The starting design is a 65-residue minibinder that rests its second and third helices against its target, the minor tail protein. All structures and binding outcomes described here are computed, and none has been measured.

Target sequence: MIDEIIQKLSDEIPRLKERVQGAVDFGKLVAGGQMPSSTFSAFVLPSGLSGRGVYSTTGAFTQEFEEAASIVLAIRSFDASGKQALDPMRELIMEVFRSLGGWAPSEDAPDVLRLLNGRLLSMQAGLLVYQLDFALTDQMRIAR

Starting binder sequence: SAELVRQGRELAEDILRLFETGEGPTLQQLIERAADGIERFKHTFEAQSFVARALIRLQEARAAQ

In silico complex, binder last:
Amino acid sequence: MIDEIIQKLSDEIPRLKERVQGAVDFGKLVAGGQMPSSTFSAFVLPSGLSGRGVYSTTGAFTQEFEEAASIVLAIRSFDASGKQALDPMRELIMEVFRSLGGWAPSEDAPDVLRLLNGRLLSMQAGLLVYQLDFALTDQMRIAR
Amino acid sequence: SAELVRQGRELAEDILRLFETGEGPTLQQLIERAADGIERFKHTFEAQSFVARALIRLQEARAAQ
Repeated sequence: MIDEIIQKLSDEIPRLKERVQGAVDFGKLVAGGQMPSSTFSAFVLPSGLSGRGVYSTTGAFTQEFEEAASIVLAIRSFDASGKQALDPMRELIMEVFRSLGGWAPSEDAPDVLRLLNGRLLSMQAGLLVYQLDFALTDQMRIAR
Repeated sequence: SAELVRQGRELAEDILRLFETGEGPTLQQLIERAADGIERFKHTFEAQSFVARALIRLQEARAAQ
């Protein structure tokens, strides 16, 4: 799921081209106390795996589960408060939603990504950071 | 594997406990531990998820200072 989301956002959102990264790169950036080098950046993180309904029949075990990802969006700006990045961030949020909303990242998934939540993580001089959470419901069938 | 998921959950819980109690490690040291955990569990979605959520919480705390 995570790699498929990275590829989709990179392909479909020109202002994020080659600036969509994963959890390892996000961790290194945060640990280093660094800003992203680009004006627009995105990081795709795993954010949950939750078991749902279980269905057992003779010879099969089936479990539904919810798989969640977080899209951390960062915009650099030059103003003292970060306010000049608010309109570009709103546009970027809508581009991400149009890209991922209703999209099935797995060939066998019975469901599509849906937006769960969005929240501002940080607004300060030079950087505006926003988090979007998406999830889908999927199934695992295990022969028993 | 269930063992890797348990290890990731325990790492995240320990980081957040130390953050909340203020015992020993600095906020920067806890952030570094979380980042190391994200690399360690890069092939185990659920394990990495616990650690990623901890890292986000620590970064929010640092940004609020």

Binder helix 2 lies along the target helix spanning A23 to A31. Binder helix 3 crosses the target strands around P46 and L121 and also reaches target F26 and V30. Each round makes one replacement in the template, the best binder so far.

In round 1, the E39Y variant is predicted to bind the target far more strongly, and it becomes the template. Both glutamate and tyrosine lie against target V24, but the aromatic ring plausibly covers this nonpolar side chain better. Elsewhere, binder I56 gains contact with target F26, while binder E60 loses target L121.

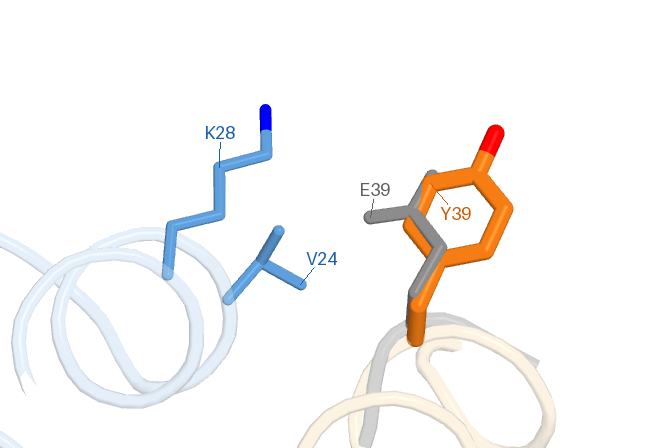
E39Y is shown near target V24 and K28, with the old side chain gray, the new one orange and target residues blue. Only one of the repeated predictions is pictured each time, with dashes for its possible hydrogen bonds; the description keeps to bonds found in a majority of the models.

Against the target, the I38V variant of round 2 performs far worse than the template in the prediction. Isoleucine on helix 2 nestles against target A23 and V24, whereas the valine variant cannot be placed reliably. Valine, one carbon smaller, may be too short for this patch.

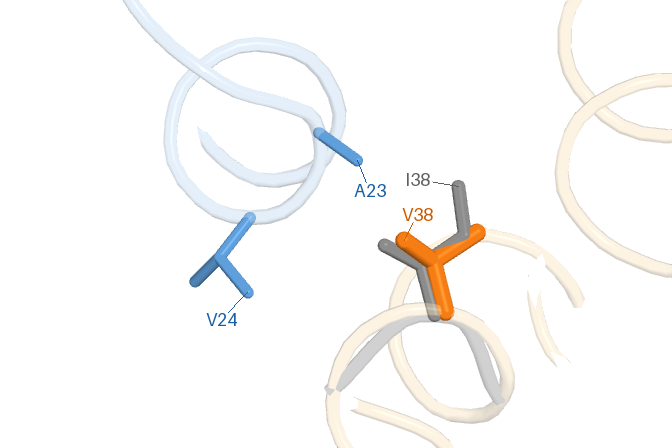
I38V is overlaid on the template's pose beside target A23 and V24.

Under R53V in round 3, the interface is expected to become much weaker. The arginine on helix 3 hydrogen-bonds to the backbone of target S47. A valine side chain cannot donate that bond, which may explain why the variant has no dependable binding position.

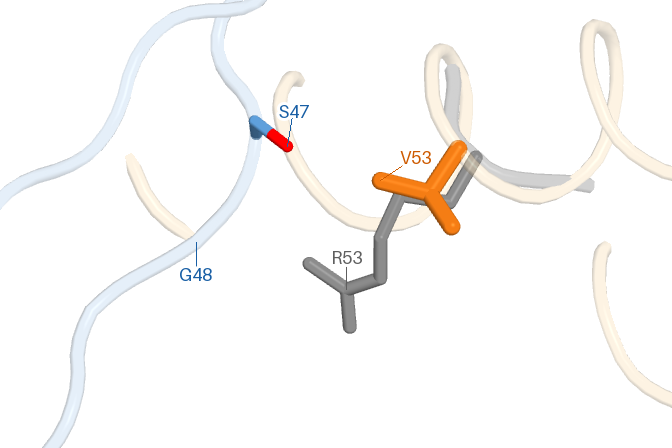
R53V is superimposed on the template's pose near target S47 and G48.

R62Q, in round 4, is worth a look because it severely impairs predicted binding. Near the end of helix 3, arginine both leans on target V30 and hydrogen-bonds to its backbone. With glutamine, the binder's placement becomes uncertain. Glutamine can also donate hydrogen bonds, so arginine's length or charge seems to matter.

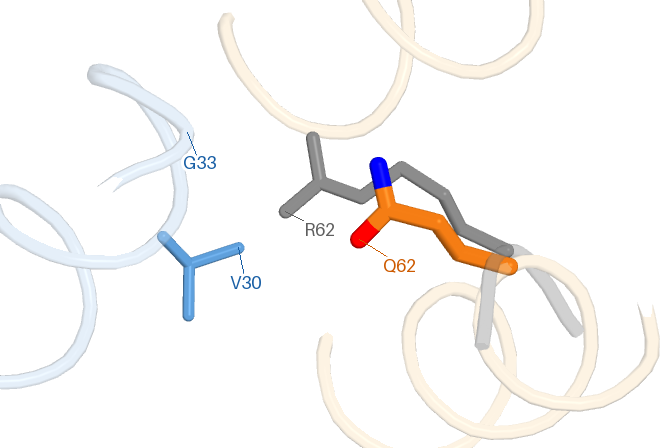
R62Q is shown with target V30 and G33.

Carrying R62L in round 5, the design is predicted to be a far weaker binder than the template. Leucine keeps no consistent hold on the target, suggesting that nonpolar bulk cannot substitute for arginine at target V30. Binder S49 also loses a hydrogen bond to the backbone of target G48, and binder I56 exchanges target F26 for Q131.

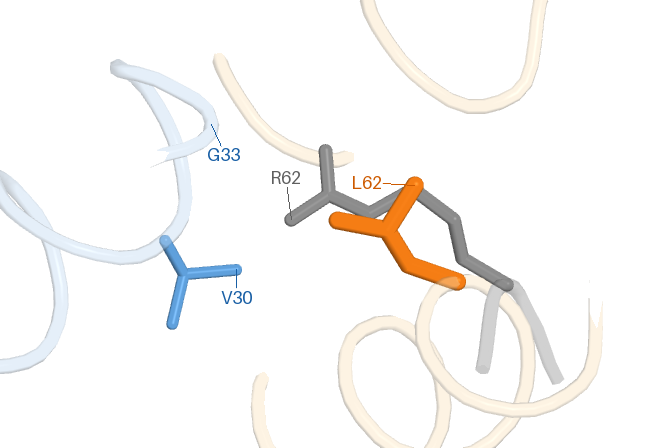
R62L appears beside target V30 and G33.

All told, the E60K variant of round 6 has weaker computed binding. Glutamate on helix 3 forms a salt bridge with target R119, while lysine only grazes target L121. The likely cost is the lost charge pair, perhaps with added repulsion between two positive side chains.

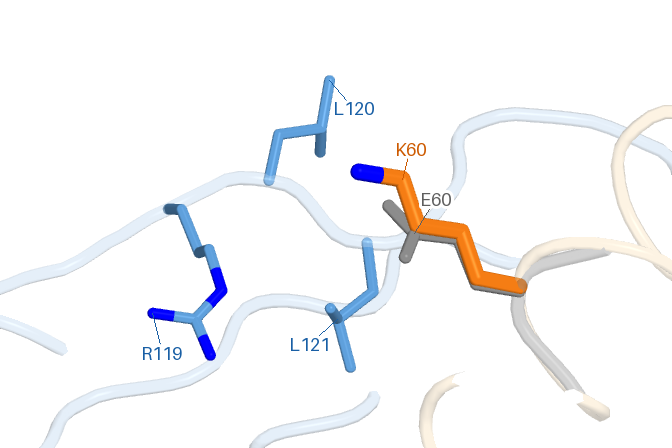
E60K is shown with target R119, L120 and L121.

In round 7, the E46F variant is modelled to perform far worse than the template. Glutamate, early in helix 3, rests on target L49, and no convincing arrangement emerges with phenylalanine. A nonpolar ring might seem suited to a leucine neighbour, so the contacts do not explain the loss.

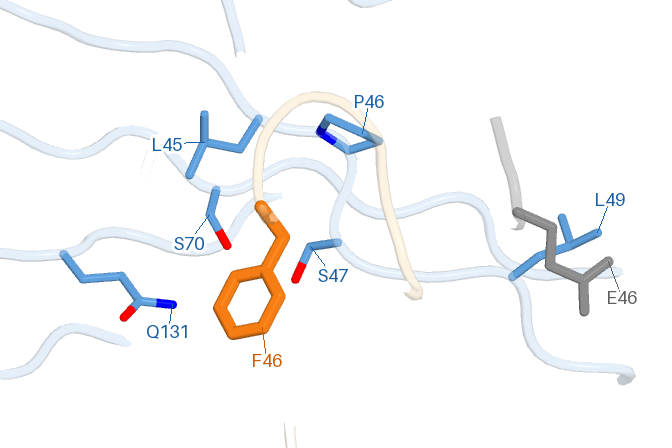
E46F is overlaid on the template's pose among target residues including P46, S47 and L49.

With K42V in round 8, the predicted interface becomes much weaker. Lysine, in the loop between binder helices 2 and 3, only brushes target V24, yet the valine variant lacks a well-defined fit. So faint a contact hardly accounts for this, although a branched valine could alter the loop's shape.

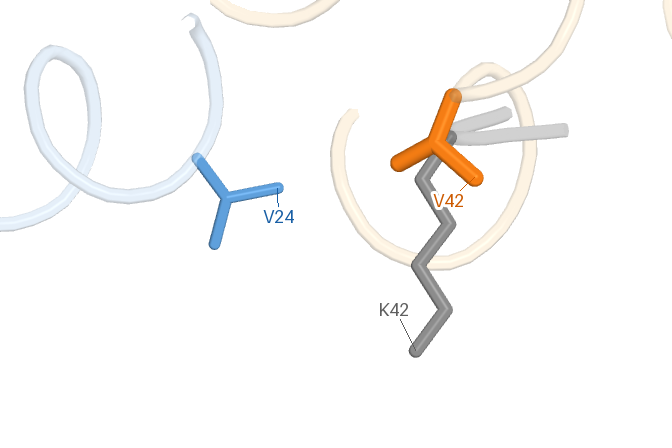
K42V is superimposed on the template's pose next to target V24.

Q48Y, in round 9, merits attention because it sharply reduces computed binding. Glutamine on helix 3 sits against target P46, whereas the tyrosine variant cannot be positioned with any certainty. The rigid ring may be too large for the space.

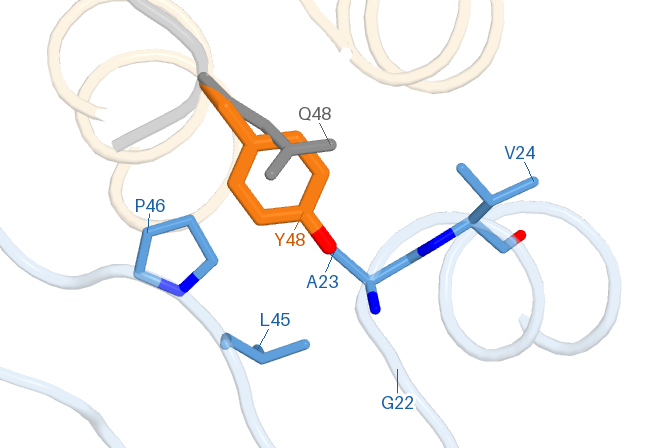
Q48Y is laid onto the template's pose near target residues including A23, V24 and P46.

Carrying I38L in round 10, the design is expected to be a stronger binder than the template, and the replacement is carried forward with E39Y. Leucine retains target A23 but gives up V24, and binder Q48 now also reaches target A23. Leucine and isoleucine are the same size, so the benefit presumably comes from their different branching.

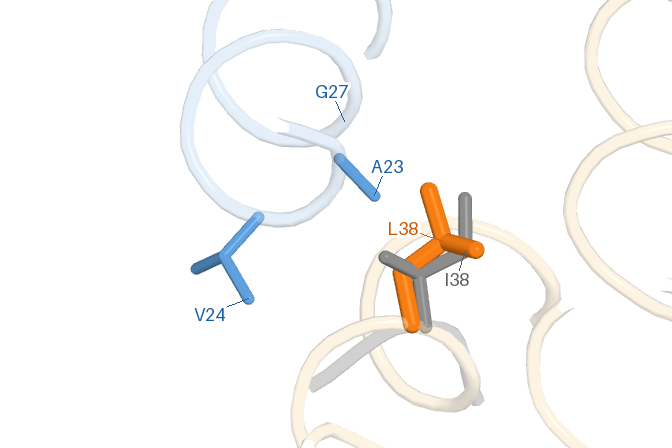
I38L is shown with target A23, V24 and G27.

In round 11, the R62S variant is predicted to bind far more weakly. Serine keeps neither the hydrogen bond nor the packing at target V30 and finds no lasting substitute, while binder I56 loses target F26. As with glutamine and leucine, the shorter, uncharged side chain appears unable to do arginine's work.

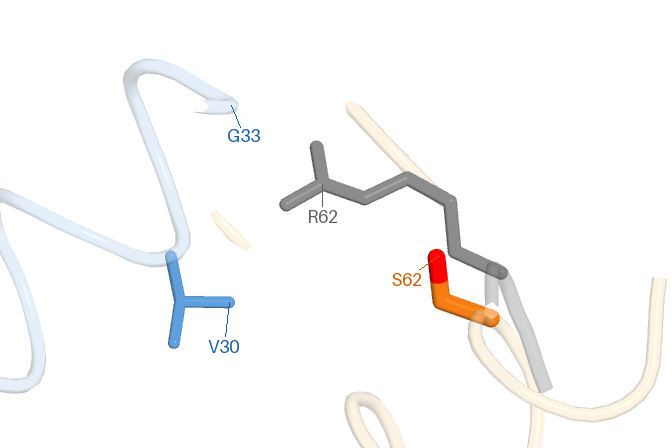
R62S is drawn alongside target V30 and G33.

Against the target, the R53S variant of round 12 is computed to perform far worse than the template. Arginine lies against target S47 and bonds to its backbone, but serine makes no stable contact. Binder F45 also loses target M1. Since polar serine and nonpolar valine both fare poorly, the position probably needs arginine's reach.

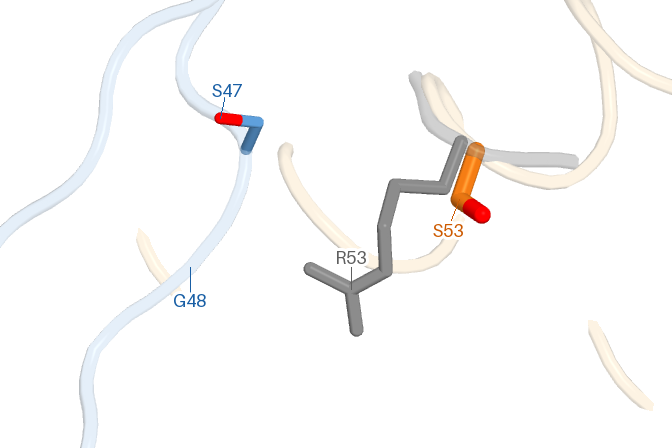
R53S is shown with target S47 and G48.

Under Q48E in round 13, the modelled interface becomes weaker. Glutamine touches target A23 and P46, while glutamate keeps only P46. Binder K42 settles against target V24, and binder I56 leaves target F26. The two side chains are nearly the same shape, which points to a penalty for placing charge against a nonpolar patch.

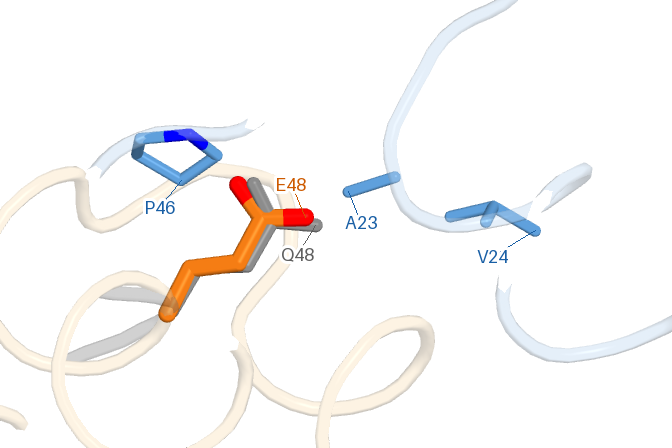
Q48E appears with target A23, V24 and P46.

Q59F, in round 14, is worth a look because it improves predicted binding, and it joins E39Y and I38L in the template. Glutamine on helix 3 meets only target V30. Phenylalanine keeps that contact and adds target M35, L121 and V129, apparently filling a hydrophobic pocket between the target's helix and strands. Binder I56 shifts from target F26 to Q131, and binder Q48 releases target A23.

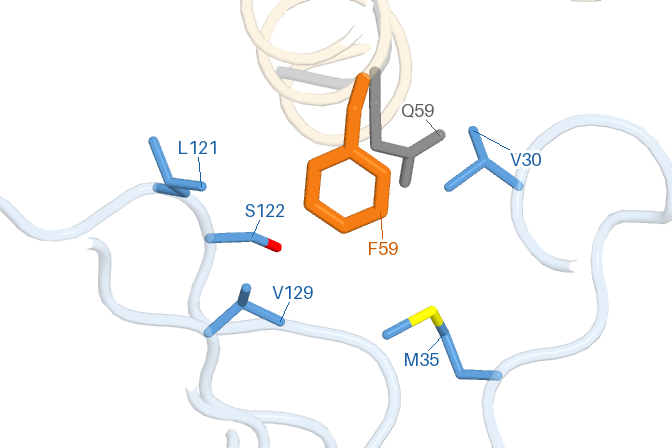
Q59F is shown among target V30, M35, L121, S122 and V129.

Carrying L38V in round 15, the design is predicted to be a much weaker binder than the template. Leucine rests on target A23, whereas valine again leaves the binder without a reliable placement. The same result in two different templates supports the inference that valine is too small here.

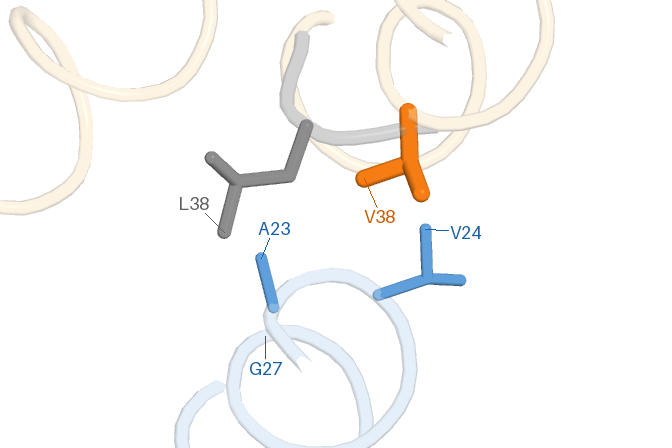
L38V is overlaid on the template's pose beside target A23, V24 and G27.

All told, the A63N variant of round 16 shows about the same computed binding, and the template stays as it is. Alanine, at the end of helix 3, only skims target S122 and Q124. Asparagine contacts the former and makes a backbone hydrogen bond with the latter, gains that may be offset by the cost of shedding water from polar groups.

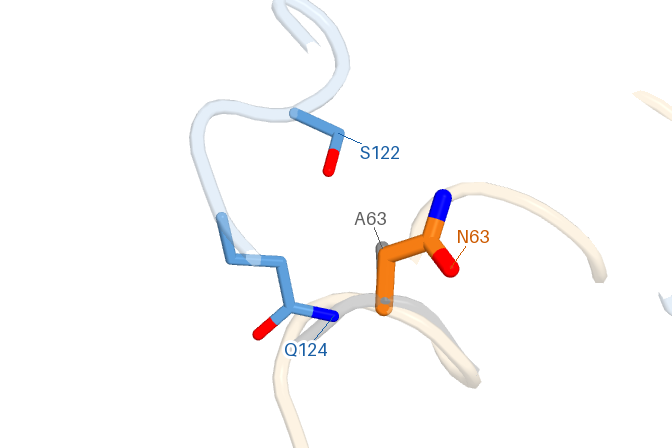
A63N is shown with target S122 and Q124.

In round 17, the F45V variant is predicted to perform on par with the template, and it is not adopted. Phenylalanine, at the start of helix 3, touches target M1, I2, P46 and E67. Valine keeps only P46, and binder S49 loses its bond to the backbone of target G48. The lost contacts appear to contribute little on balance.

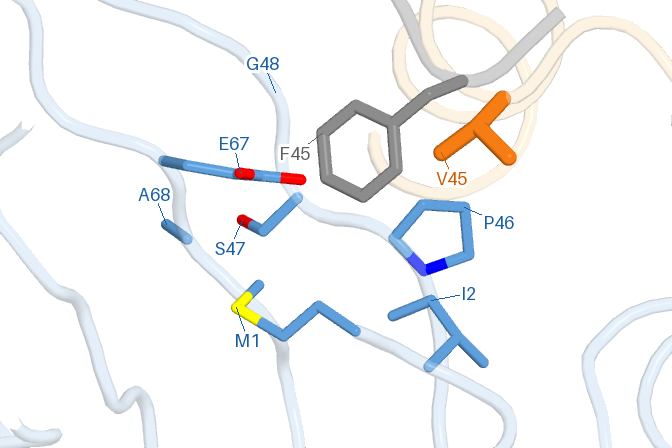
F45V is drawn with target residues including M1, I2, P46, G48 and E67.

The best design overall is the round 14 template, which carries I38L, E39Y and Q59F. It is predicted to bind far better than the starting design, and its interface is modelled with confidence.

Final binder sequence: SAELVRQGRELAEDILRLFETGEGPTLQQLIERAADGLYRFKHTFEAQSFVARALIRLFEARAAQ

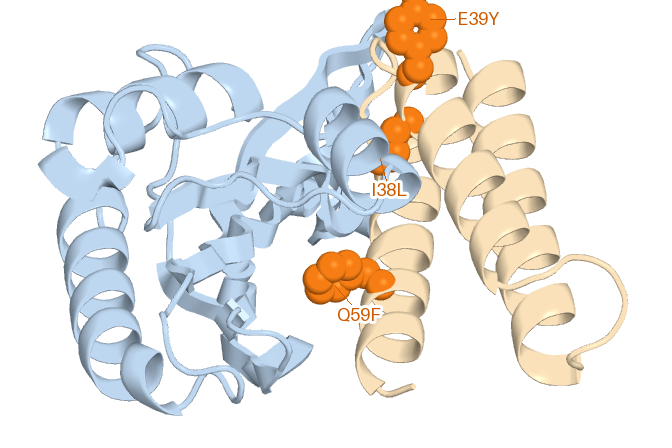
The final complex is shown with the target pale blue, the binder pale orange and the side chains that differ from the start as orange spheres.

The predictions favor a binder that covers this target's nonpolar patches with side chains of suitable size and shape. On helix 2, that means leucine at position 38 against target A23 and tyrosine at 39 against target V24. On helix 3, it means phenylalanine at 59 among target V30, M35, L121 and V129. They also favor keeping the binder's polar anchors: R53 and R62, which reach the backbone of target S47 and V30 respectively, and E60, which pairs with target R119. Binder position 48 does best, among the residues tried, with neutral glutamine over target P46.

The binder changes predicted to weaken binding are valine at 38, shorter uncharged residues at 53 or 62, charge reversal at 60, and tyrosine or glutamate at 48. Binder K42 and E46 are also best retained, although each is tested with only one replacement and the reasons are unclear. Positions 45 and 63 appear more tolerant, since losing contacts at the first and adding them at the second both leave predicted binding about the same.